# A nanobody at the strand edge of acylphosphatase

A glutamine on a helix of this bacterial acylphosphatase sits beside an exposed β-strand, offering a polar side chain next to a largely hydrophobic edge. The work described here varied a nanobody modelled against that site. All structures and outcomes were computed, with each change judged from a predicted interface rather than a measurement.

Target: MKAFKGTVRGRVQGVGFRYSTRDVAIRLGLHGWVRNTPDGAVSVFAQGEEVAIDRFLEYLQEGPRVARVDAVMVDVVDIDLTLDRFEIR

Starting nanobody: EVQLAESGGGLVEPGGSLRLSCAASGRLSDYEYVGWGRQAPGKQRELVATITSDGSTNYVDSVKGRFTISRDNAKNTVYLQMNSLKPEDTAVYYCNAGSIYGNIIMFSSWGQGTQVTVSS

Predicted starting complex, target first:
């Protein structure tokens, strides 16, 4: 069981990134959230099994087809026991 | 586990300069990616400058031309020279060392940070 907080930079807002991210996270059984930031990035928190987290990170490197992901900054953090689903925020 | 110690913060007037230092307790050369981030009150932490082991640098637009990151392998230290400081640069500044996997920058932990305050 691992958790991370990510910041995705590039052309990542207004391209369906948050919806695509939730769909992938649900398929992988991950809990957390995804949101746009005021400075143009996508912020994400995800927690779950290590293999699922690794696959989720692989997805974040590219995002949905119309996105351009320049960088994914990943901060390994503690599990947040209050989260029981994956939400768009 | 490498431990990082940030220093060099302080109170400075707009237009002033500060040089931040990031000293590592472990071998910094084992990490391909070293960066400075900052967190202003009420905002998320943002990466502002990075340097790789081969010396390639990147900056966010808001600091480009004003901030310079450099790396001194002999001193096991990374520096952030901050010039032409603005009130908007007020934040706690953190350094970190991490690995690059494609376009992923993976950090294990951030240090305690050093406060930079730009006000008259």
């Amino acid at each position: 069981m691992k958790a991370f907080k990510g910041t995705v930079r590039g052309r990542v807002q207004g391209v369906g990134f948050r919806y695509s991210t939730r769909d992938v996270a649900i398929r992988l059984g991950l809990h957390g959230w995804v949101r746009n930031t005021p400075d143009g990035a996508v912020s994400v928190f995800a927690q779950g099994e290590e293999v699922a987290i690794d696959r989720f990170l692989e997805y974040l490197q590219e995002g949905p087809r119309v996105a351009r992901v320049d960088a994914v900054m990943v901060d390994v953090v503690d599990i947040d026991l209050t989260l029981d689903r994956f939400e768009i925020r | 586990e490498v431990q990082l110690a940030e220093s060099g913060g302080g109170l400075v007037e707009p237009g002033g300069s500060l040089r931040l230092s990031c000293a590592a307790s472990g071998r910094l050369s084992d990490y391909e990616y070293v960066g400075w981030g900052r967190q202003a009150p009420g905002k998320q932490r943002e990466l502002v400058a990075t340097i790789t082991s081969d010396g390639s640098t990147n900056y966010v637009d808001s600091v480009k031309g004003r901030f310079t990151i450099s790396r001194d392998n002999a001193k096991n230290t990374v520096y952030l020279q901050m010039n032409s400081l603005k009130p908007e640069d007020t934040a706690v500044y953190y350094c970190n060392a991490g690995s690059i996997y494609g376009n992923i920058i993976m950090f294990s932990s951030w240090g305690q940070g050093t406060q930079v305050t730009v006000s008259s």

Numbering is sequential along each chain, not by an antibody scheme. The binder's CDR3 loop ran past target Q61 and paired backbone to backbone with target V72, V74 and V76. Binder framework residues L47 and W110 rested on target M73 and D75, respectively. Every substitution below was in CDR3.

## CDR3 along the helix and strand

The first candidate was G102L+N103D. Binder G102 grazed target Q61, while N103 hydrogen-bonded to Q61 and the backbones of V69 and V72. Predicted binding dropped sharply. No reliable complex emerged, and either substitution could have been responsible.

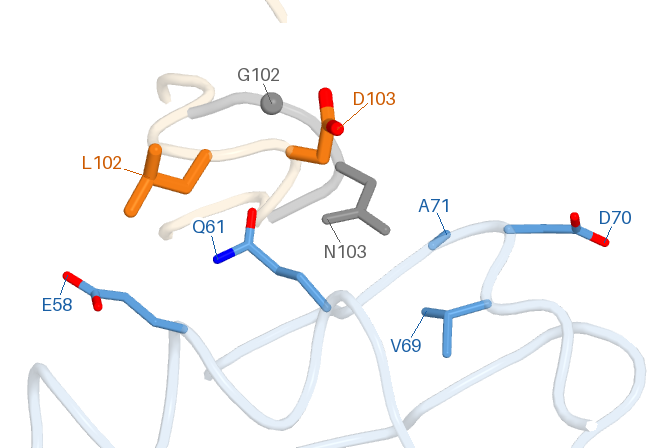
G102L+N103D near target Q61, V69 and D70, with old side chains gray, new ones orange and target residues blue. Each close-up shows one of several predicted models, with close polar atoms joined by dashes; only those that persist from model to model count as bonds in the text.

N103R+M106Y changed the same asparagine along with binder M106, which lay against target V74. When the pair was introduced, predicted binding held steady. R103 kept hydrogen bonds to the Q61 and V69 backbones and added a salt bridge to target E62, while Y106 still covered V74. Binder F107 lost its backbone bond to V76, so gains and losses may have cancelled. The starting design stayed.

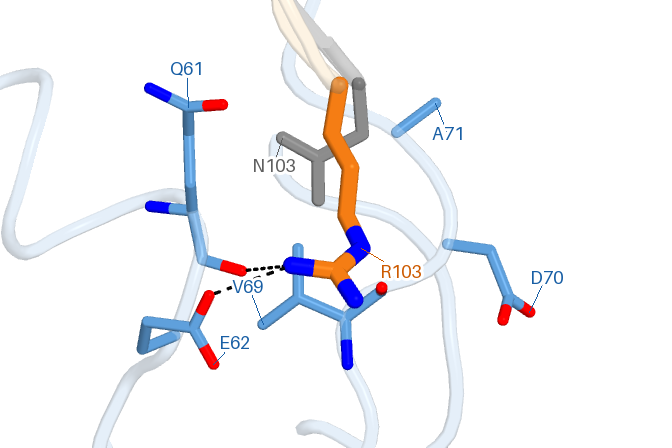
N103R with target Q61, E62, V69, D70 and A71.

G102T+I105Y replaced the glycine beside Q61 and binder I105, whose backbone paired with target V72 and V74. I read the prediction as a large loss for binding. The model could not place the binder with confidence, leaving the two effects unresolved.

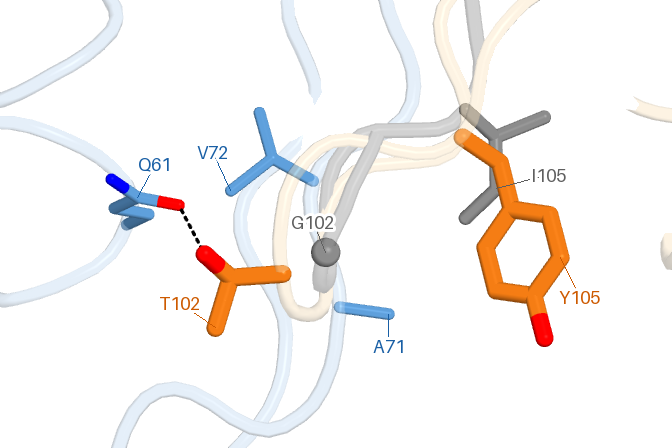
G102T+I105Y beside target Q61, A71 and V72.

In I104T+F107M, binder I104 had been nestled among target L57, Q61 and V74, and F107 had covered M73 while pairing with the strand. Carrying both, the binder was expected to attach much less firmly. There was no dependable pose. A polar threonine may have suited the hydrophobic patch poorly, though it was never tested alone.

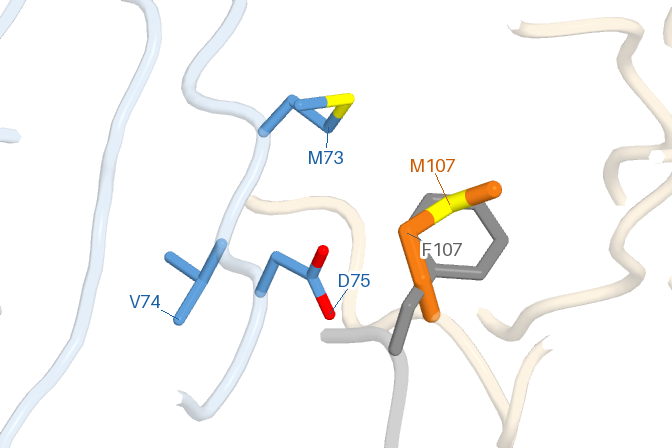
F107M beside target M73, V74 and D75.

Binding was next evaluated for I105L+S108K, which altered the strand-pairing isoleucine and a serine that only brushed target V76. The pair hurt predicted binding badly. With no credible complex to inspect, neither substitution could be singled out.

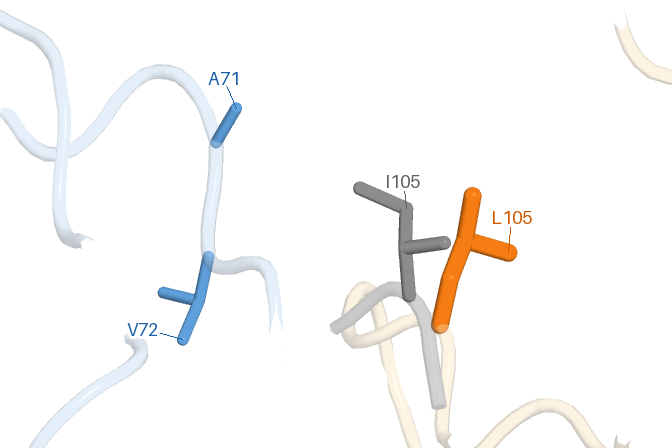
I105L near target A71 and V72.

G102L then came alone, at the glycine skirting Q61. Carrying it, the binder was predicted to bind far worse than the starting design. Leucine by itself was enough to unsettle the pose, perhaps because its bulk did not fit this bend of the loop.

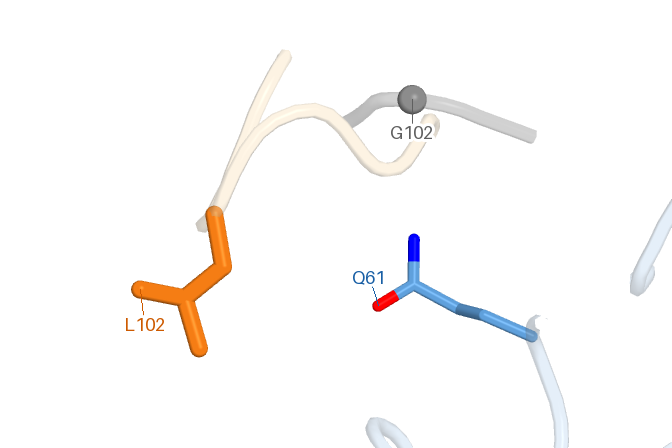
G102L near target Q61, with the variant laid onto the earlier design's pose.

I105V shortened the residue that paired with target V72 and V74. Given this substitution, predicted binding fell steeply. No trustworthy pose remained. Since the isoleucine's contacts were through its backbone, they do not explain such sensitivity to the side chain.

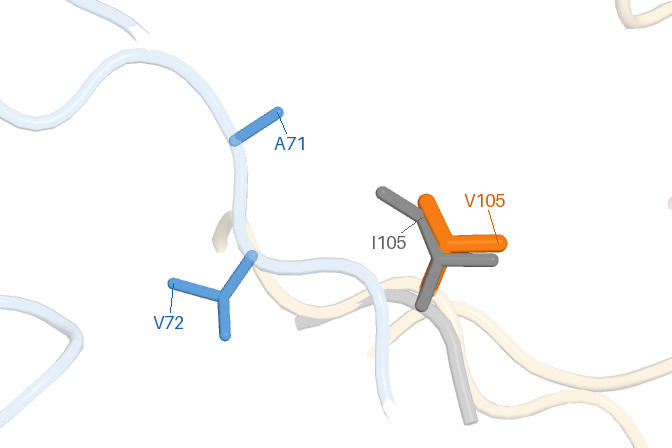
I105V near target A71 and V72.

I104L+F107I changed the binder residues lying on the L57 patch and on M73. When they were introduced, predicted binding improved. L104 reached target V72 as well as L57, Q61 and V74. I107 kept the M73 contact and the backbone bond to V74, though not to V76, and framework Q44 settled against target T37. A closer hydrophobic fit is plausible, but the credit could not be divided. This became the best design so far, and both substitutions were carried forward.

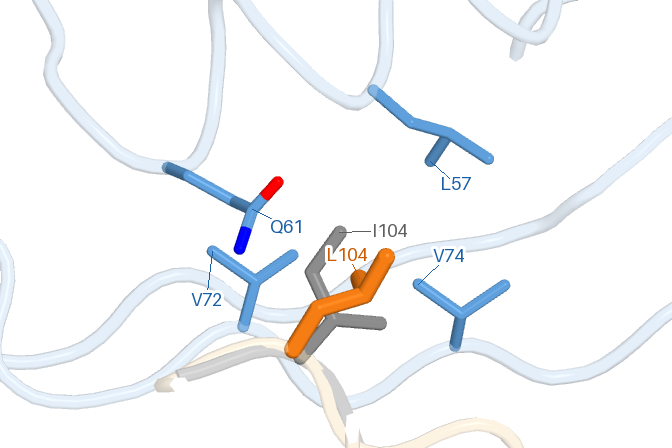
I104L among target L57, Q61, V72 and V74.

## Around Q61 and across the strand

N103D put a carboxylate in place of the binder amide at target Q61 and V69. To my eye, the prediction was a major loss for binding. The complex was too uncertain to read. Aspartate's side chain cannot donate hydrogen bonds to backbone carbonyls, and nearby target E62 and D70 would probably repel it.

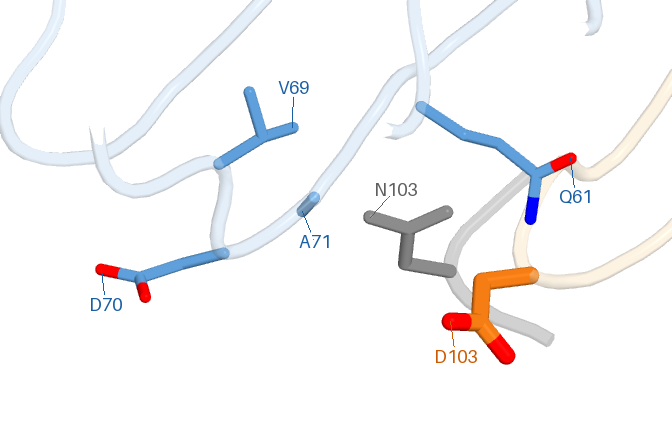
N103D with target Q61, V69, D70 and A71.

Y101R replaced a binder tyrosine that met target Q61 through a backbone hydrogen bond. Carrying it, the binder was expected to attach about as firmly as before. The bond survived, suggesting that the side chain mattered little, although L104 slipped off V74. The substitution was not kept.

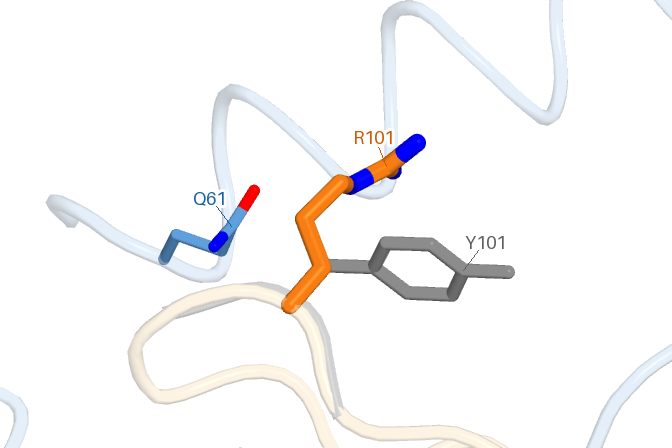
Y101R near target Q61.

Binding was evaluated for Y101V+I107L, involving that tyrosine and the isoleucine on target M73. Together they hurt predicted binding. V101 lost the bond to Q61, L107 shifted from M73 toward V74 and D75, and L104 left both L57 and V74. Either substitution could have loosened the loop's seating.

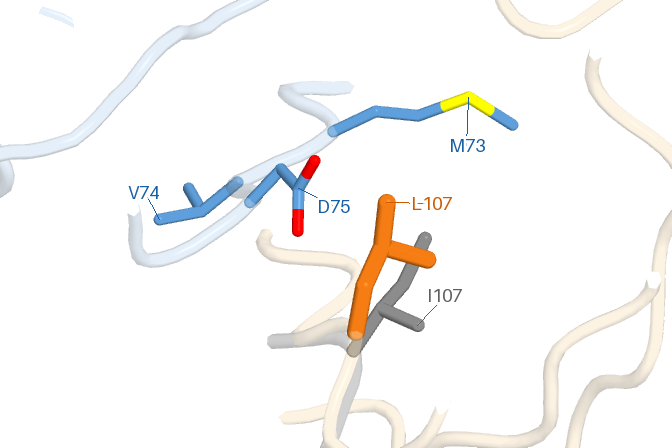
I107L beside target M73, V74 and D75.

N103Y+I105L changed the binder's hydrogen-bonding asparagine at Q61 and its isoleucine along V72 and V74. Carrying the pair, the binder was predicted to bind worse than the best design so far. Strand pairing persisted, but Y103 no longer reached the V69 backbone, and Y101 lost its bond to Q61. The thinner polar network may have contributed, as may the leucine.

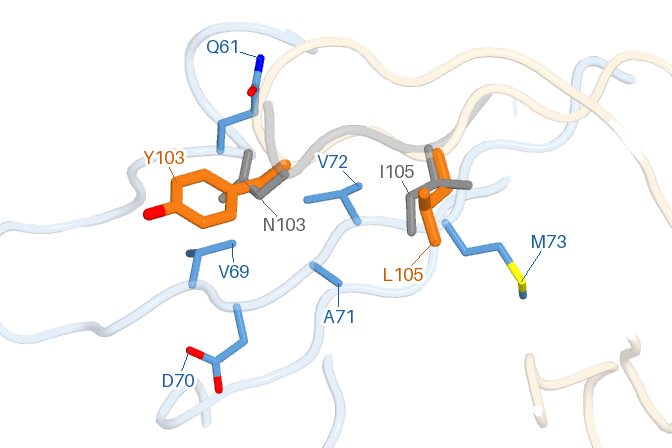
N103Y+I105L along target Q61 and V69 through M73.

I107V trimmed the binder side chain that rested on target M73. Given this substitution, predicted binding rose. V107 kept its backbone bond to V74 but gave up the M73 packing, so added contact does not explain the gain. A compact, β-branched residue may simply sit more easily in the paired strand. V107 joined L104 in the best design so far.

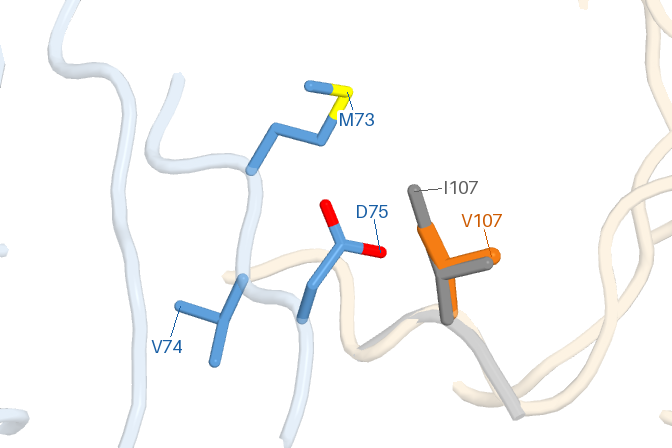
I107V beside target M73, V74 and D75.

## The bend in CDR3 and its flanks

Y101I+G102D replaced the binder tyrosine bonded to Q61 and the glycine that skimmed it. When both were introduced, predicted binding stayed level, and neither was kept. I101 retained the backbone bond and D102 remained at the margin, while the framework gained contacts with target R9 and D39. Glycine was evidently not indispensable in this background.

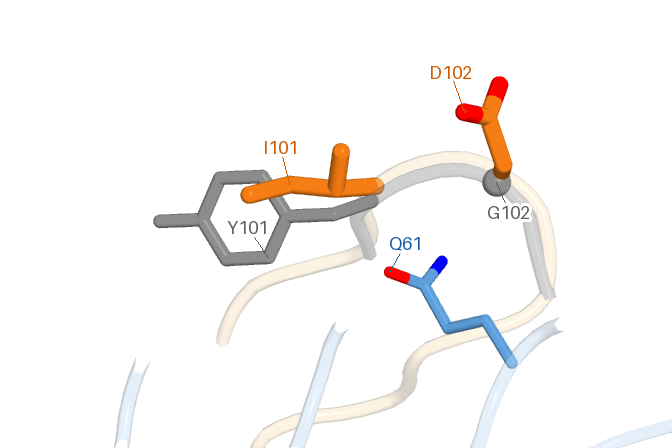
Y101I+G102D near target Q61.

I105M placed an unbranched side chain on the binder residue paired with V72 and V74. As I see it, this was a predicted loss for binding. The backbone bonds held, but neighbouring L104 lost contact with V72. Isoleucine's particular size and shape may help hold this stretch in place.

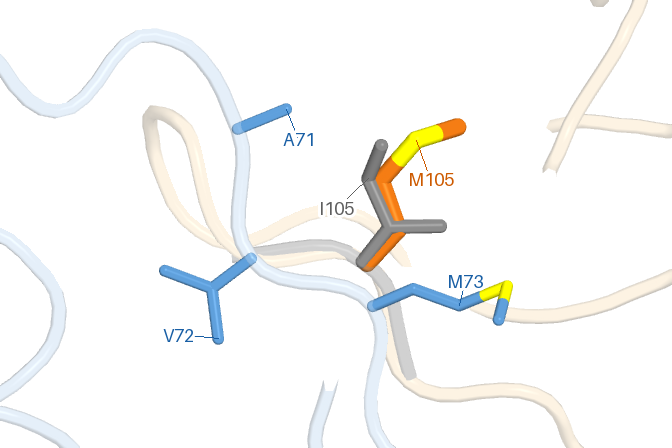
I105M near target A71, V72 and M73.

N103D returned, now alongside V107, again replacing the amide bonded to target Q61 and V69. Carrying it, the binder was expected to attach far less firmly. This time a pose was available: D103 kept its backbone pairing with V72 but lost the bonds to Q61 and V69 and lay against acidic D70. That supported the idea of a missing donor compounded by charge repulsion.

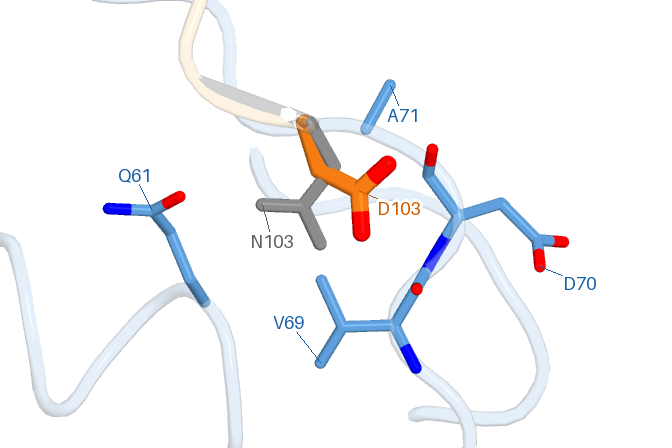
N103D with target Q61, V69, D70 and A71.

Binding was evaluated for N103R+L104I, changing that asparagine and the leucine on target L57, Q61, V72 and V74. The pair neither helped nor hurt predicted binding and was not adopted. R103 bonded to the Q61 and V69 backbones and formed a salt bridge with E62, while I104 kept the leucine's partners. Arginine, also a donor, apparently could stand in for asparagine.

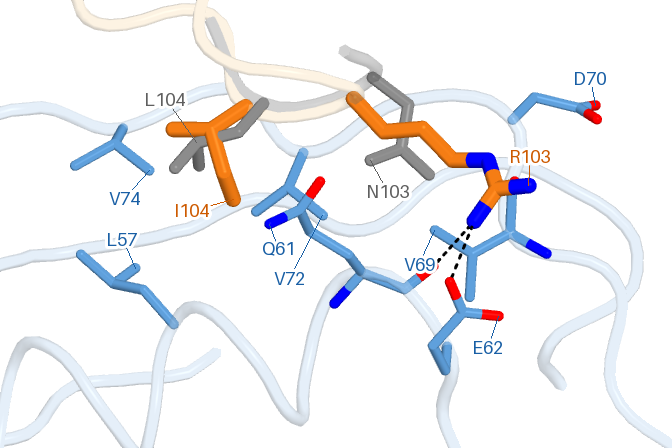
N103R+L104I with target L57, Q61, E62, V69, D70, V72 and V74.

Y101N+V107R altered binder residues whose backbones bonded to target Q61 and V74, respectively. Carrying them, the binder was predicted to bind much worse than the best design so far. No convincing pose was found. Given the tolerance seen at 101, I suspect the long, charged arginine beside M73, but it was not isolated.

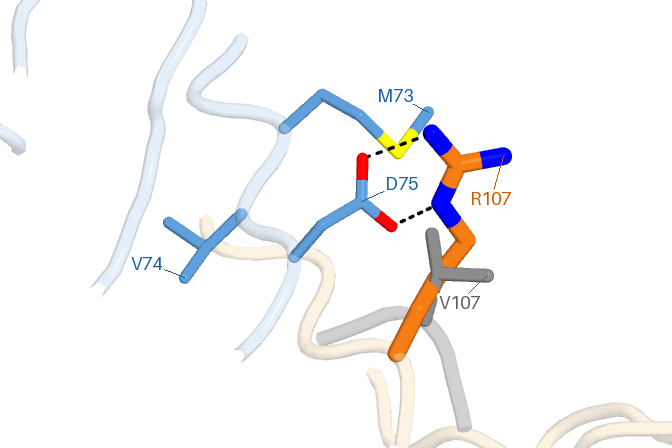
V107R beside target M73, V74 and D75.

Y101F removed the hydroxyl from the tyrosine whose backbone met target Q61. Given this substitution, predicted binding was essentially unchanged, and it was not kept. The backbone bond remained, so the hydroxyl seemed dispensable. New framework contacts with target R9 and D39 brought no evident benefit.

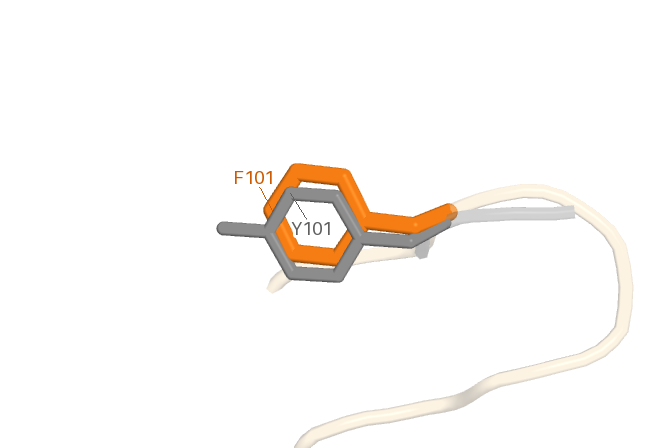
Y101F, with no target residue close enough to be drawn.

## The interface as a whole

The best design overall carried I104L+F107V. It was predicted to bind far better than the starting nanobody, with moderate confidence in the modelled interface.

Final nanobody: EVQLAESGGGLVEPGGSLRLSCAASGRLSDYEYVGWGRQAPGKQRELVATITSDGSTNYVDSVKGRFTISRDNAKNTVYLQMNSLKPEDTAVYYCNAGSIYGNLIMVSSWGQGTQVTVSS

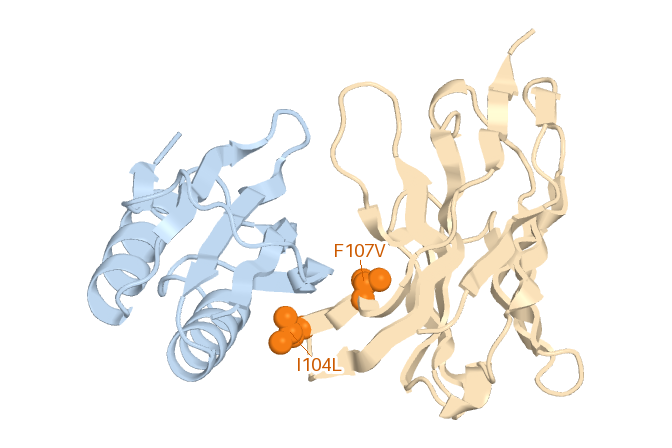
The final complex, with the target pale blue, the binder pale orange and side chains that differ from the start as orange spheres.

The predictions favor a CDR3 that pairs with target V72 and V74 through the backbones of binder 103, 105 and 107. Position 103 wants a hydrogen-bond donor able to reach the Q61 and V69 backbones, such as asparagine or arginine. Position 104 suits leucine or isoleucine against target L57, Q61, V72 and V74. Isoleucine was preferred at 105, and compact valine at 107. Position 101 accepted varied side chains, and tyrosine at 106 appeared tolerable over V74. Framework Q44, L47 and W110, never varied, supplied the contacts with target T37, M73 and D75.

The predictions argue most clearly against aspartate at 103, leucine at 102, and valine or methionine at 105. Threonine at 104 and longer side chains at 107 also deserve caution, although that evidence came largely from paired substitutions.